The target was cytochrome b-c1 complex subunit 7.

Target sequence: MAYLIPRILSQRSETAARQLFKMNGYNRYGFYHDDLIGGYNNTINPTVAEAYRRLLIDKPEEHDQRVYRALRASQLKIRKEILPEDQWTTYEEDMTKGRYLQPYLRQIEEEEREKARFAVEE

Starting nanobody, numbered sequentially along the chain: DVQLQESGGGLVQAGGSLRLSCAASGSISDFLMVGWWRQAPGKEREFVARIFIDGDIALADSVKGRFTISIDSAENTLALQMNRLKPEDTAVYYCFAVDLPYYWGQGTQVTVSS

Co-folded model of the target and the binder:
């Protein structure tokens, strides 16, 4: 599945990757990369919705933190503001915690390939 | 769900100008962030410009002084005014908006001939 977010950290050097992270700007709202793929409530992509469902079961604290980041974003939207700088997502956080949905997306994509293979065989 | 539609692309001679527009199905001024990325053939997408919800603007160094980004609230559009165009500006230009997911338009081609 191709993600709809710019691939900031593809085959770039560390310095270039950090610069793209700063230019992208989502960190000023406290977001992680994977927050921007979609929300579990209103996503149009069923793969993303299923990934969040698995996250809730497997790691409920991380799921709750995603809900909190969404609520905080709604408040920022109403106030027309960004976060204070000491609350911005760091590059290191984003490269680690910010990829929290990827394991579930990979699982689901592999399962869908396997289902398609068995459907053809029937 | 949000729909974004770019317009205003085309062929222009080097040194010329183009104005791109991006129409949104929702209110363009209510997104957390709006902006433009571009992708030249055989290259990765490159940041061009964005506006945060607090009005703060950033442009890529390669376009500063030549491009201007703005929101037209009356027309509900995001605009990119591109002046003193160079062949290196040739790319597909994509509008984006963020409201916790990232939304993209389909792109509009800009070609700058020498």
């Amino acid at each position: 599945m191709a993600y709809l977010i710019p691939r900031i950290l593809s085959q770039r050097s560390e310095t270039a990757a950090r610069q793209l992270f700063k230019m992208n700007g989502y960190n000023r709202y406290g977001f992680y990369h994977d927050d921007l793929i979609g929300g579990y409530n209103n996503t149009i992509n069923p793969t993303v919705a299923e990934a969040y469902r698995r996250l809730l079961i497997d790691k409920p604290e991380e799921h709750d933190q995603r809900v909190y980041r969404a609520l905080r974003a709604s408040q920022l939207k109403i106030r027309k503001e960004i976060l204070p700088e000491d609350q911005w997502t760091t590059y290191e956080e984003d490269m680690t915690k910010g990829r929290y949905l990827q394991p579930y997306l990979r699982q689901i994509e592999e399962e869908e390939r396997e289902k398609a293979r068995f459907a053809v065989e029937e | 769900d949000v729909q974004l539609q770019e317009s205003g692309g085309g062929l222009v001679q080097a040194g010329g100008s183009l104005r791109l527009s991006c129409a949104a199905s929702g209110s363009i001024s209510d997104f957390l962030m709006v902006g433009w990325w571009r992708q030249a053939p055989g290259k990765e997408r490159e940041f061009v410009a964005r506006i945060f919800i607090d009005g703060d603007i950033a442009l890529a160094d390669s376009v500063k002084g030549r491009f201007t980004i703005s929101i037209d609230s009356a027309e509900n559009t995001l605009a990119l005014q591109m002046n003193r165009l160079k062949p290196e500006d040739t790319a597909v230009y994509y509008c984006f908006a963020v409201d916790l997911p990232y939304y993209w338009g389909q792109g509009t081609q800009v070609t700058v001939s020498s």

All structures, and all verdicts on whether binding rose, fell or held, were computed rather than measured.

The M33N substitution in CDR1 was predicted to hurt binding. The methionine had rested against target N24, whereas the asparagine hydrogen-bonded to that residue's backbone and to target Y29, which it also lay against. Binder R50 gained a hydrogen bond to the backbone of target M23. The added polar contacts may not have repaid the cost of taking an amide out of water, and the starting design remained the baseline.

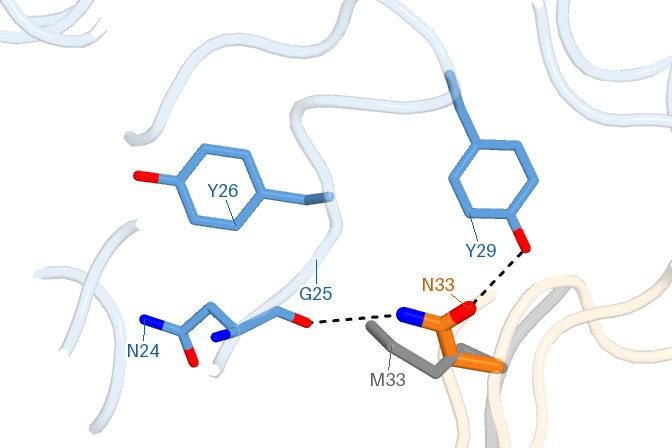
M33N is shown with the old side chain in gray, the new one in orange, and target N24, G25, Y26 and Y29 in blue. Each close-up shows one of several predicted models, with close polar atoms joined by dashes; some don't hold up in repeat predictions, and the text doesn't count them.

With L32W and M33Q introduced together in CDR1, the computed verdict for binding was impairment. The tryptophan reached target A73 and L76 but gave up the leucine's contact with target F31 and its backbone hydrogen bond to target Y29. Binder I53 also lost its hold on target Y29 and K77, suggesting that the large ring disturbed its neighbors. The glutamine, like the earlier asparagine, bonded to the backbone of target N24. Either substitution could have been responsible, and neither was kept.

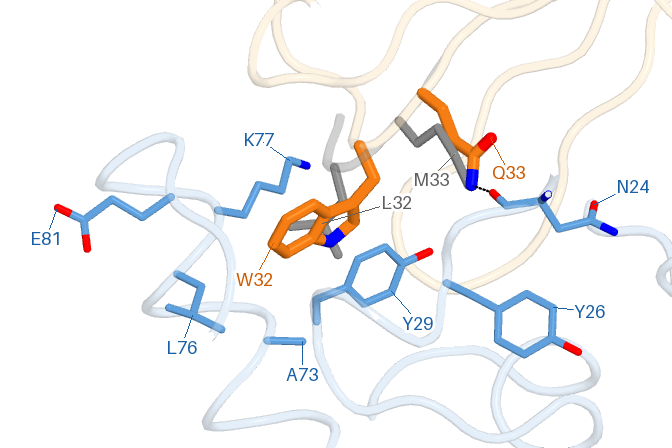
L32W and M33Q are shown with target N24, Y29, A73, L76 and K77.

Engineering V98L and P101R into CDR3 gave the target a tighter predicted partner. The valine had only grazed target F31 and L36, and the longer leucine settled against both, plausibly filling hydrophobic space. The proline had lain against target L36 and G38, while the arginine merely brushed target L36 and I44. Elsewhere, binder R50 engaged target M23 and no longer sat near the like charge of target R28, although binder L100 lost contact with target F31 and D35. The gain could not be assigned to either substitution alone, and both entered the baseline.

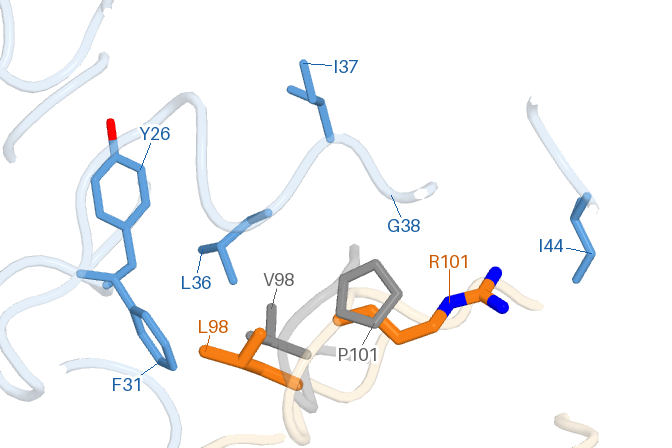
V98L and P101R are shown with target Y26, F31, L36, G38 and I44.

The S29E and L32M pair in CDR1 was expected to weaken binding. The glutamate preserved the serine's backbone hydrogen bond to target K80, and the methionine kept the leucine's interactions while adding target A73, so the local contacts did not explain the result. Farther away, binder R50 lost a hydrogen bond to the backbone of target N24 and again approached target R28, which may have restored some repulsion. The baseline was unchanged.

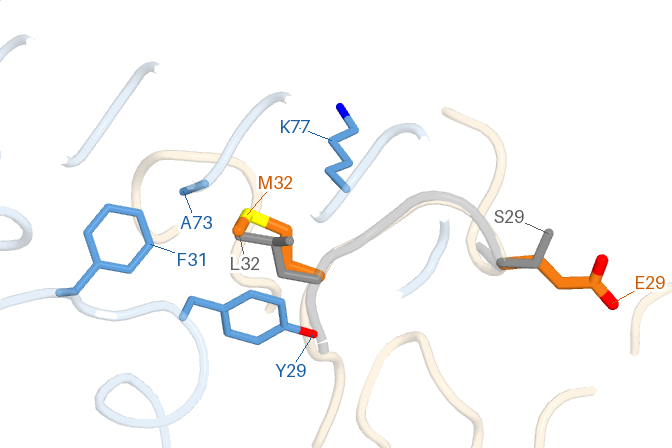
S29E and L32M are shown with target Y29, F31, A73 and K77.

When L100F was introduced in CDR3, the predicted verdict was improved binding. In the baseline, the leucine's only firm contact had been target A70. The phenylalanine kept it and spread across target F31, G39, Y40, A73 and S74. A broad aromatic ring apparently filled this largely nonpolar pocket between helix and loops better than leucine could. Binder Y102 also gained a hydrogen bond to the backbone of target N24, while binder L98 gave up target F31. L100F joined V98L and P101R in the baseline.

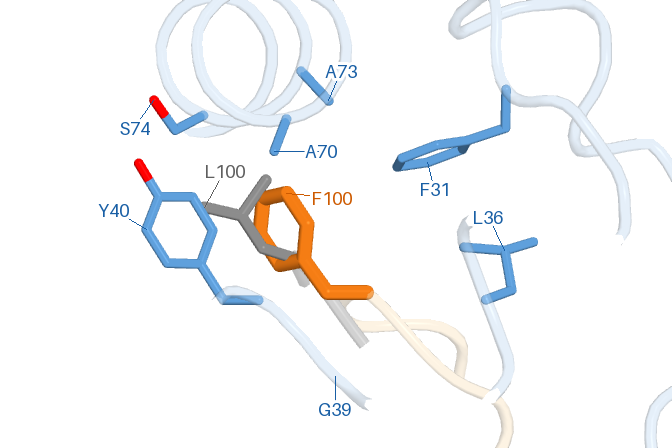
L100F is shown with target F31, G39, Y40, A70, A73 and S74.

With R101G engineered into CDR3, the nanobody was modelled as a looser partner. In this baseline the arginine lay against target Y3 and G39, whereas glycine only skimmed target L36 and G39. Binder R50 also lost its interactions with target K22 and M23. Removing the side chain probably cost contact surface and may have made the loop more flexible, so R101 stayed.

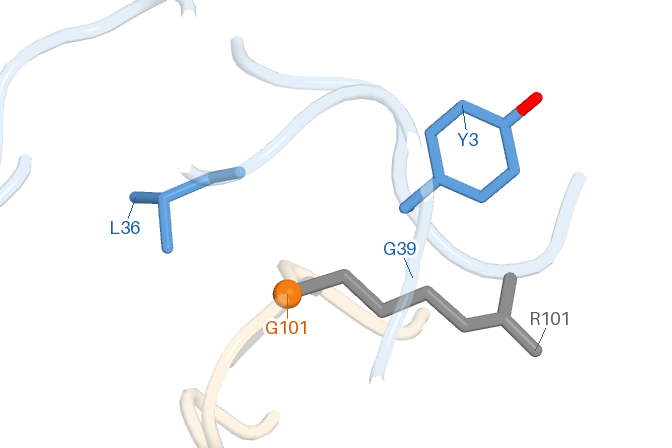
R101G is shown with target Y3, L36 and G39.

The R50E substitution in CDR2 was predicted to hurt binding severely. The arginine had donated hydrogen bonds to the backbone of target K22 and M23 and had leaned on M23. The variant could not be placed reliably on the target, leaving its contacts unknown. Although nearby target R28 might seem to invite an acid, glutamate cannot donate those bonds and would probably be repelled by the backbone carbonyls. R50 was retained.

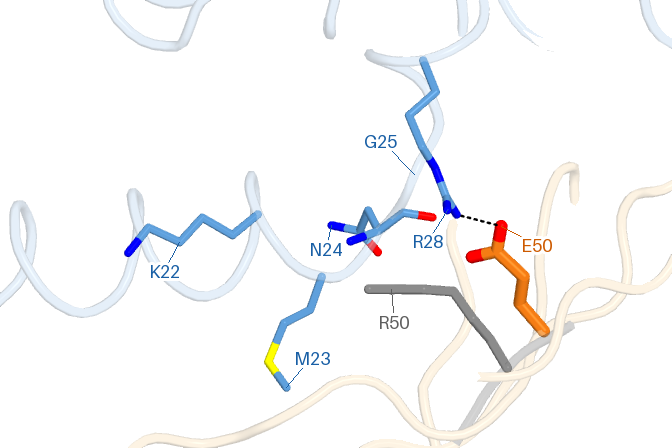
R50E is shown with target K22, M23, N24, G25 and R28.

Introducing F100V in CDR3 brought a computed verdict of strongly impaired binding. The ring's extensive contacts, from target F31 and Y40 to the helix bearing target A70, gave way to glancing ones with target D35, L36 and R66. Valine is hydrophobic but was probably too short to fill the pocket, and the baseline kept F100.

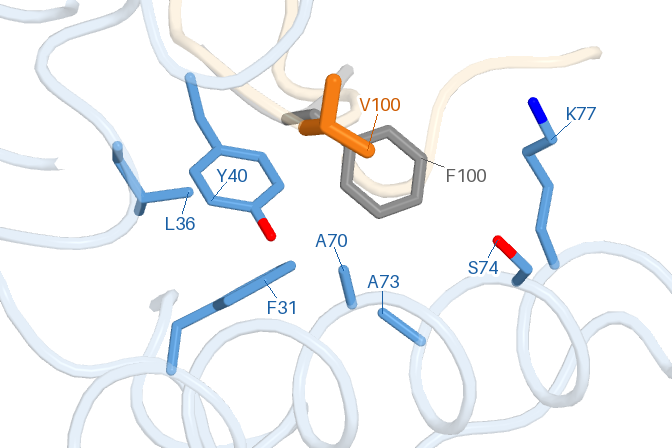
F100V is shown with target F31, L36, Y40, A70, A73 and S74.

Building in D54I in CDR2 and F100K in CDR3 made for a far looser predicted partner. The aspartate had touched target I82, and the phenylalanine had occupied the pocket beside target F31. No dependable model of the new complex emerged. Placing a charge in that nonpolar site was a likely cost, but the effect of D54I could not be separated from it. Both were dropped.

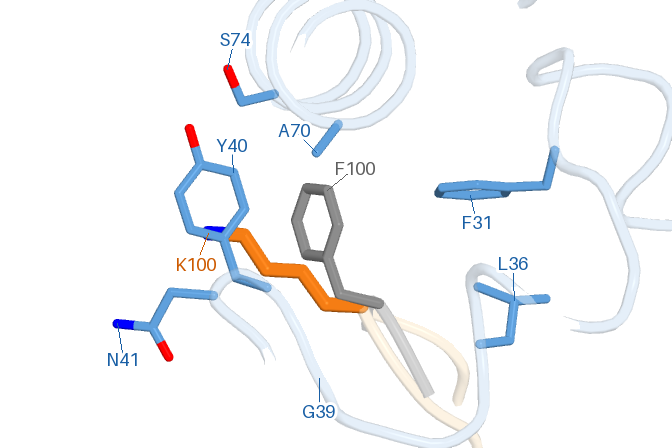
F100K is shown with the variant laid onto the earlier design's pose, beside target F31, L36, Y40, A70 and S74.

The F100T substitution was expected to damage binding heavily. Like valine, threonine lost the ring's contacts and only brushed target D35, L36 and R66. A new contact between binder Y102 and target L36 did not make up for this. The similar fate of two short, branched residues, one polar and one not, suggested that lack of reach was the main problem. The baseline stood.

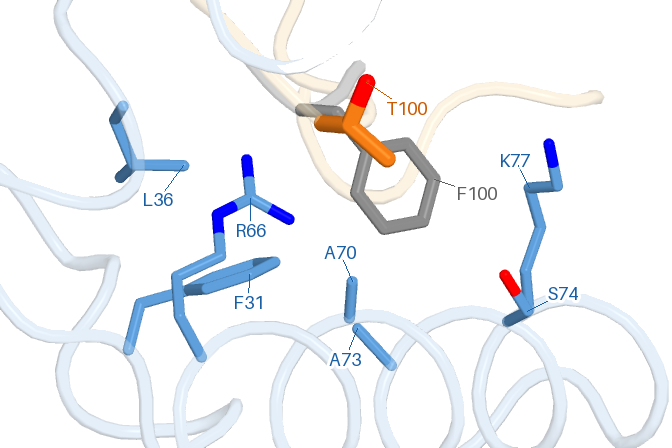
F100T is shown with target F31, L36, R66, A70, A73 and S74.

For L32Y in CDR1 combined with I53Y in CDR2, the predicted verdict was a large loss of binding. Both original residues had nestled against target Y29 and K77, and both had hydrogen-bonded to Y29 through their backbones. Two tyrosines may have overcrowded this shared site, but without a trustworthy placement of the variant, that remained an inference. Neither was tested alone or carried forward.

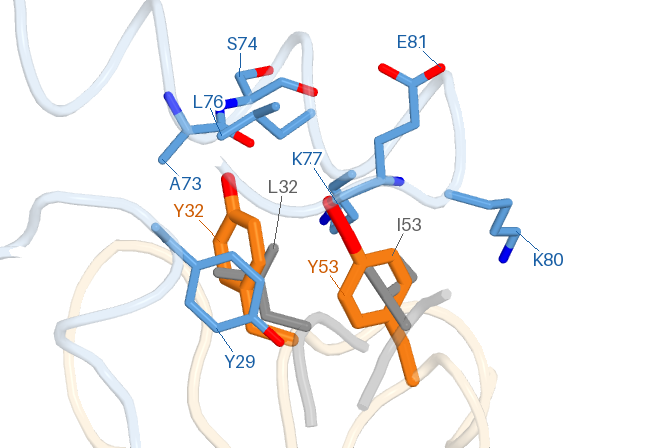
L32Y and I53Y are shown with target Y29, A73, K77, K80 and E81.

Once F100R was engineered into CDR3, the target was predicted to find the nanobody a much looser partner. The arginine made only marginal contact with target D35 and L36 and replaced none of the ring's packing. Binder W37 also lost target L20, and binder R50 lost part of its hold on target K22 and M23. Length alone seemed insufficient for this pocket when the side chain ended in a charge, and F100 stayed.

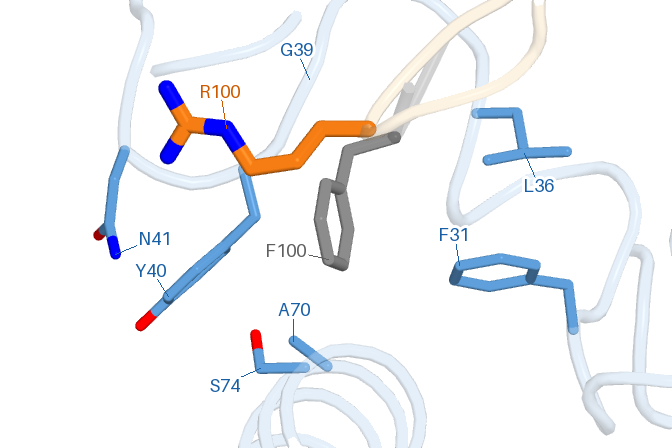
F100R is shown with target F31, L36, G39, Y40, A70 and S74.

The pairing of I53L in CDR2 with D99H in CDR3 was computed to hurt binding badly. The isoleucine had fitted among target Y29, K77, K80 and E81, and the aspartate had formed a salt bridge with K77. The variant's position on the target was too uncertain to read contacts from. A mostly neutral histidine would be expected to forfeit the salt bridge, and leucine's different branching might fit less well, but their shares were unresolved. The baseline kept I53 and D99.

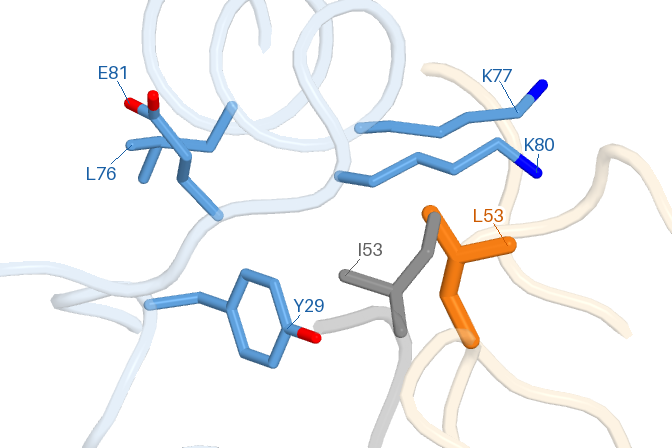
I53L is shown with target Y29, L76, K77, K80 and E81.

With Y102R and Y103L introduced in CDR3, the computed verdict for binding was essentially no change. Binder Y102 had contacted target I5, P6 and Y26 and bonded to the backbone of target N24. Of these the arginine kept only Y26, while adding target L36. Binder Y103 had just grazed target A2, and the leucine found no lasting partner. A new hydrogen bond between the backbones of binder F100 and target G39 may have offset the losses. The pair was not adopted.

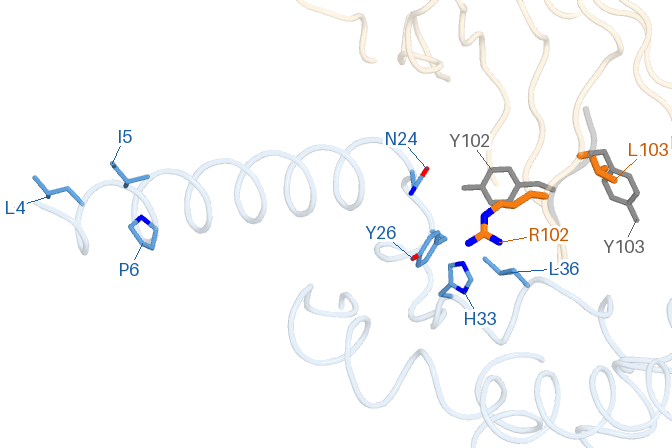
Y102R and Y103L are shown with target I5, P6, N24, Y26 and L36.

Engineering Y103K into CDR3 yielded a looser partner in the prediction. The lysine lost the tyrosine's faint contact with target A2, but so had the leucine of the preceding, neutral variant. The cost may instead have been indirect, since binder F100 lost target G39 and Y40, and binder R101 also parted from G39, as though the loop had shifted. Y103 was kept.

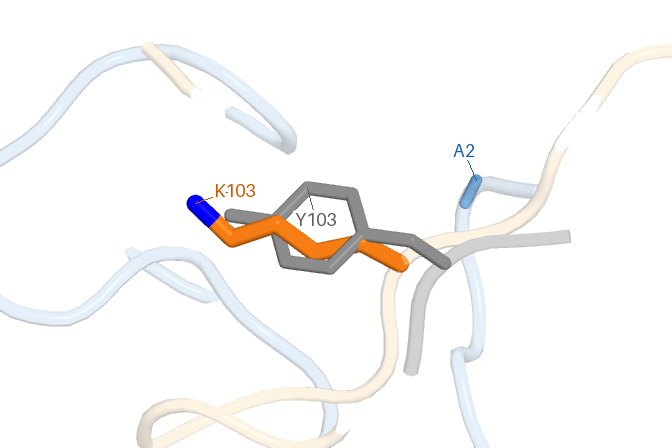
Y103K is shown with target A2.

The I53D and D54W substitutions in CDR2 were predicted to reduce binding sharply, and no credible bound arrangement was found. An aspartate would remove the nonpolar surface that the isoleucine had offered target Y29, K77, K80 and E81, and a tryptophan would add considerable bulk beside target I82. Either could have been the cause, and the nearby target lysines apparently did not rescue the variant. Neither substitution was kept.

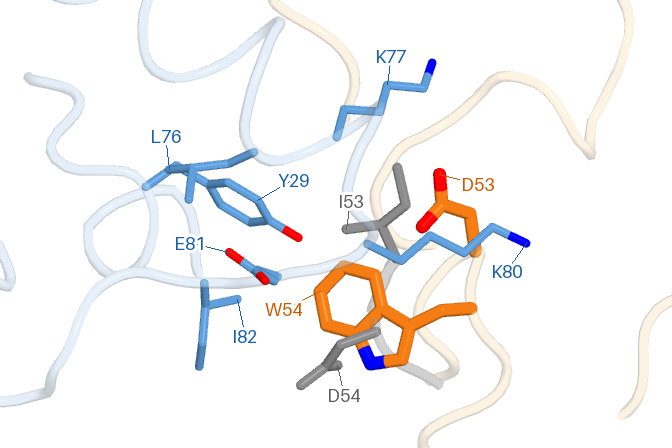
I53D and D54W are shown with target Y29, K77, K80, E81 and I82.

The best design overall carried V98L, P101R and L100F. It was predicted to bind far better than the starting nanobody, and its interface was modelled with confidence.

Final sequence: DVQLQESGGGLVQAGGSLRLSCAASGSISDFLMVGWWRQAPGKEREFVARIFIDGDIALADSVKGRFTISIDSAENTLALQMNRLKPEDTAVYYCFALDFRYYWGQGTQVTVSS

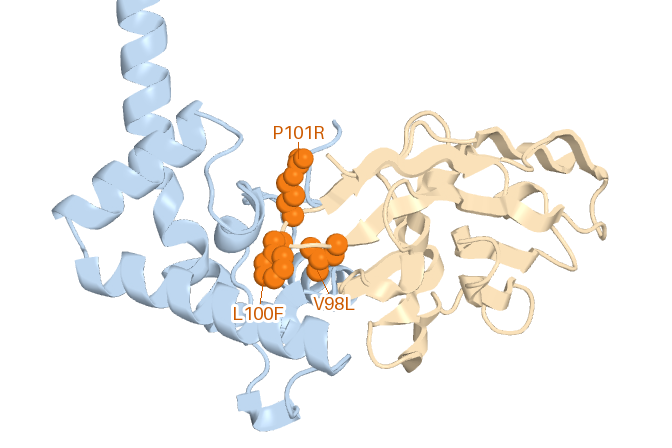
The whole final complex is shown with the target in pale blue, the binder in pale orange, and the V98L, L100F and P101R side chains as orange spheres.

The predictions most clearly favored a large, nonpolar aromatic side chain at binder position 100, facing target F31, G39, Y40, A70, A73 and S74. Phenylalanine outperformed leucine, and short or charged residues fell far behind it. Around that anchor, they favored binder L98 against target Y26 and L36, and binder R101 against target Y3 and G39, although these two arrived together. They also strongly preferred arginine to glutamate at binder position 50, where it donated hydrogen bonds to the backbone of target K22 and M23.

The favored design kept aliphatic L32 and I53 around target Y29 and K77, and methionine rather than a polar amide at binder position 33. Acidic binder residues D30, E44, D56 and D99 paired with target K80, R12, R28 and K77, respectively, while binder W37, F47, F52 and W104 supplied aromatic packing, though none of these acids or aromatics was tested alone. The predictions argued against glycine at binder position 101 and lysine at 103. On the weaker evidence of paired substitutions, they also favored avoiding bulkier residues at binder positions 32 and 54, and leaving I53 and D99 in place.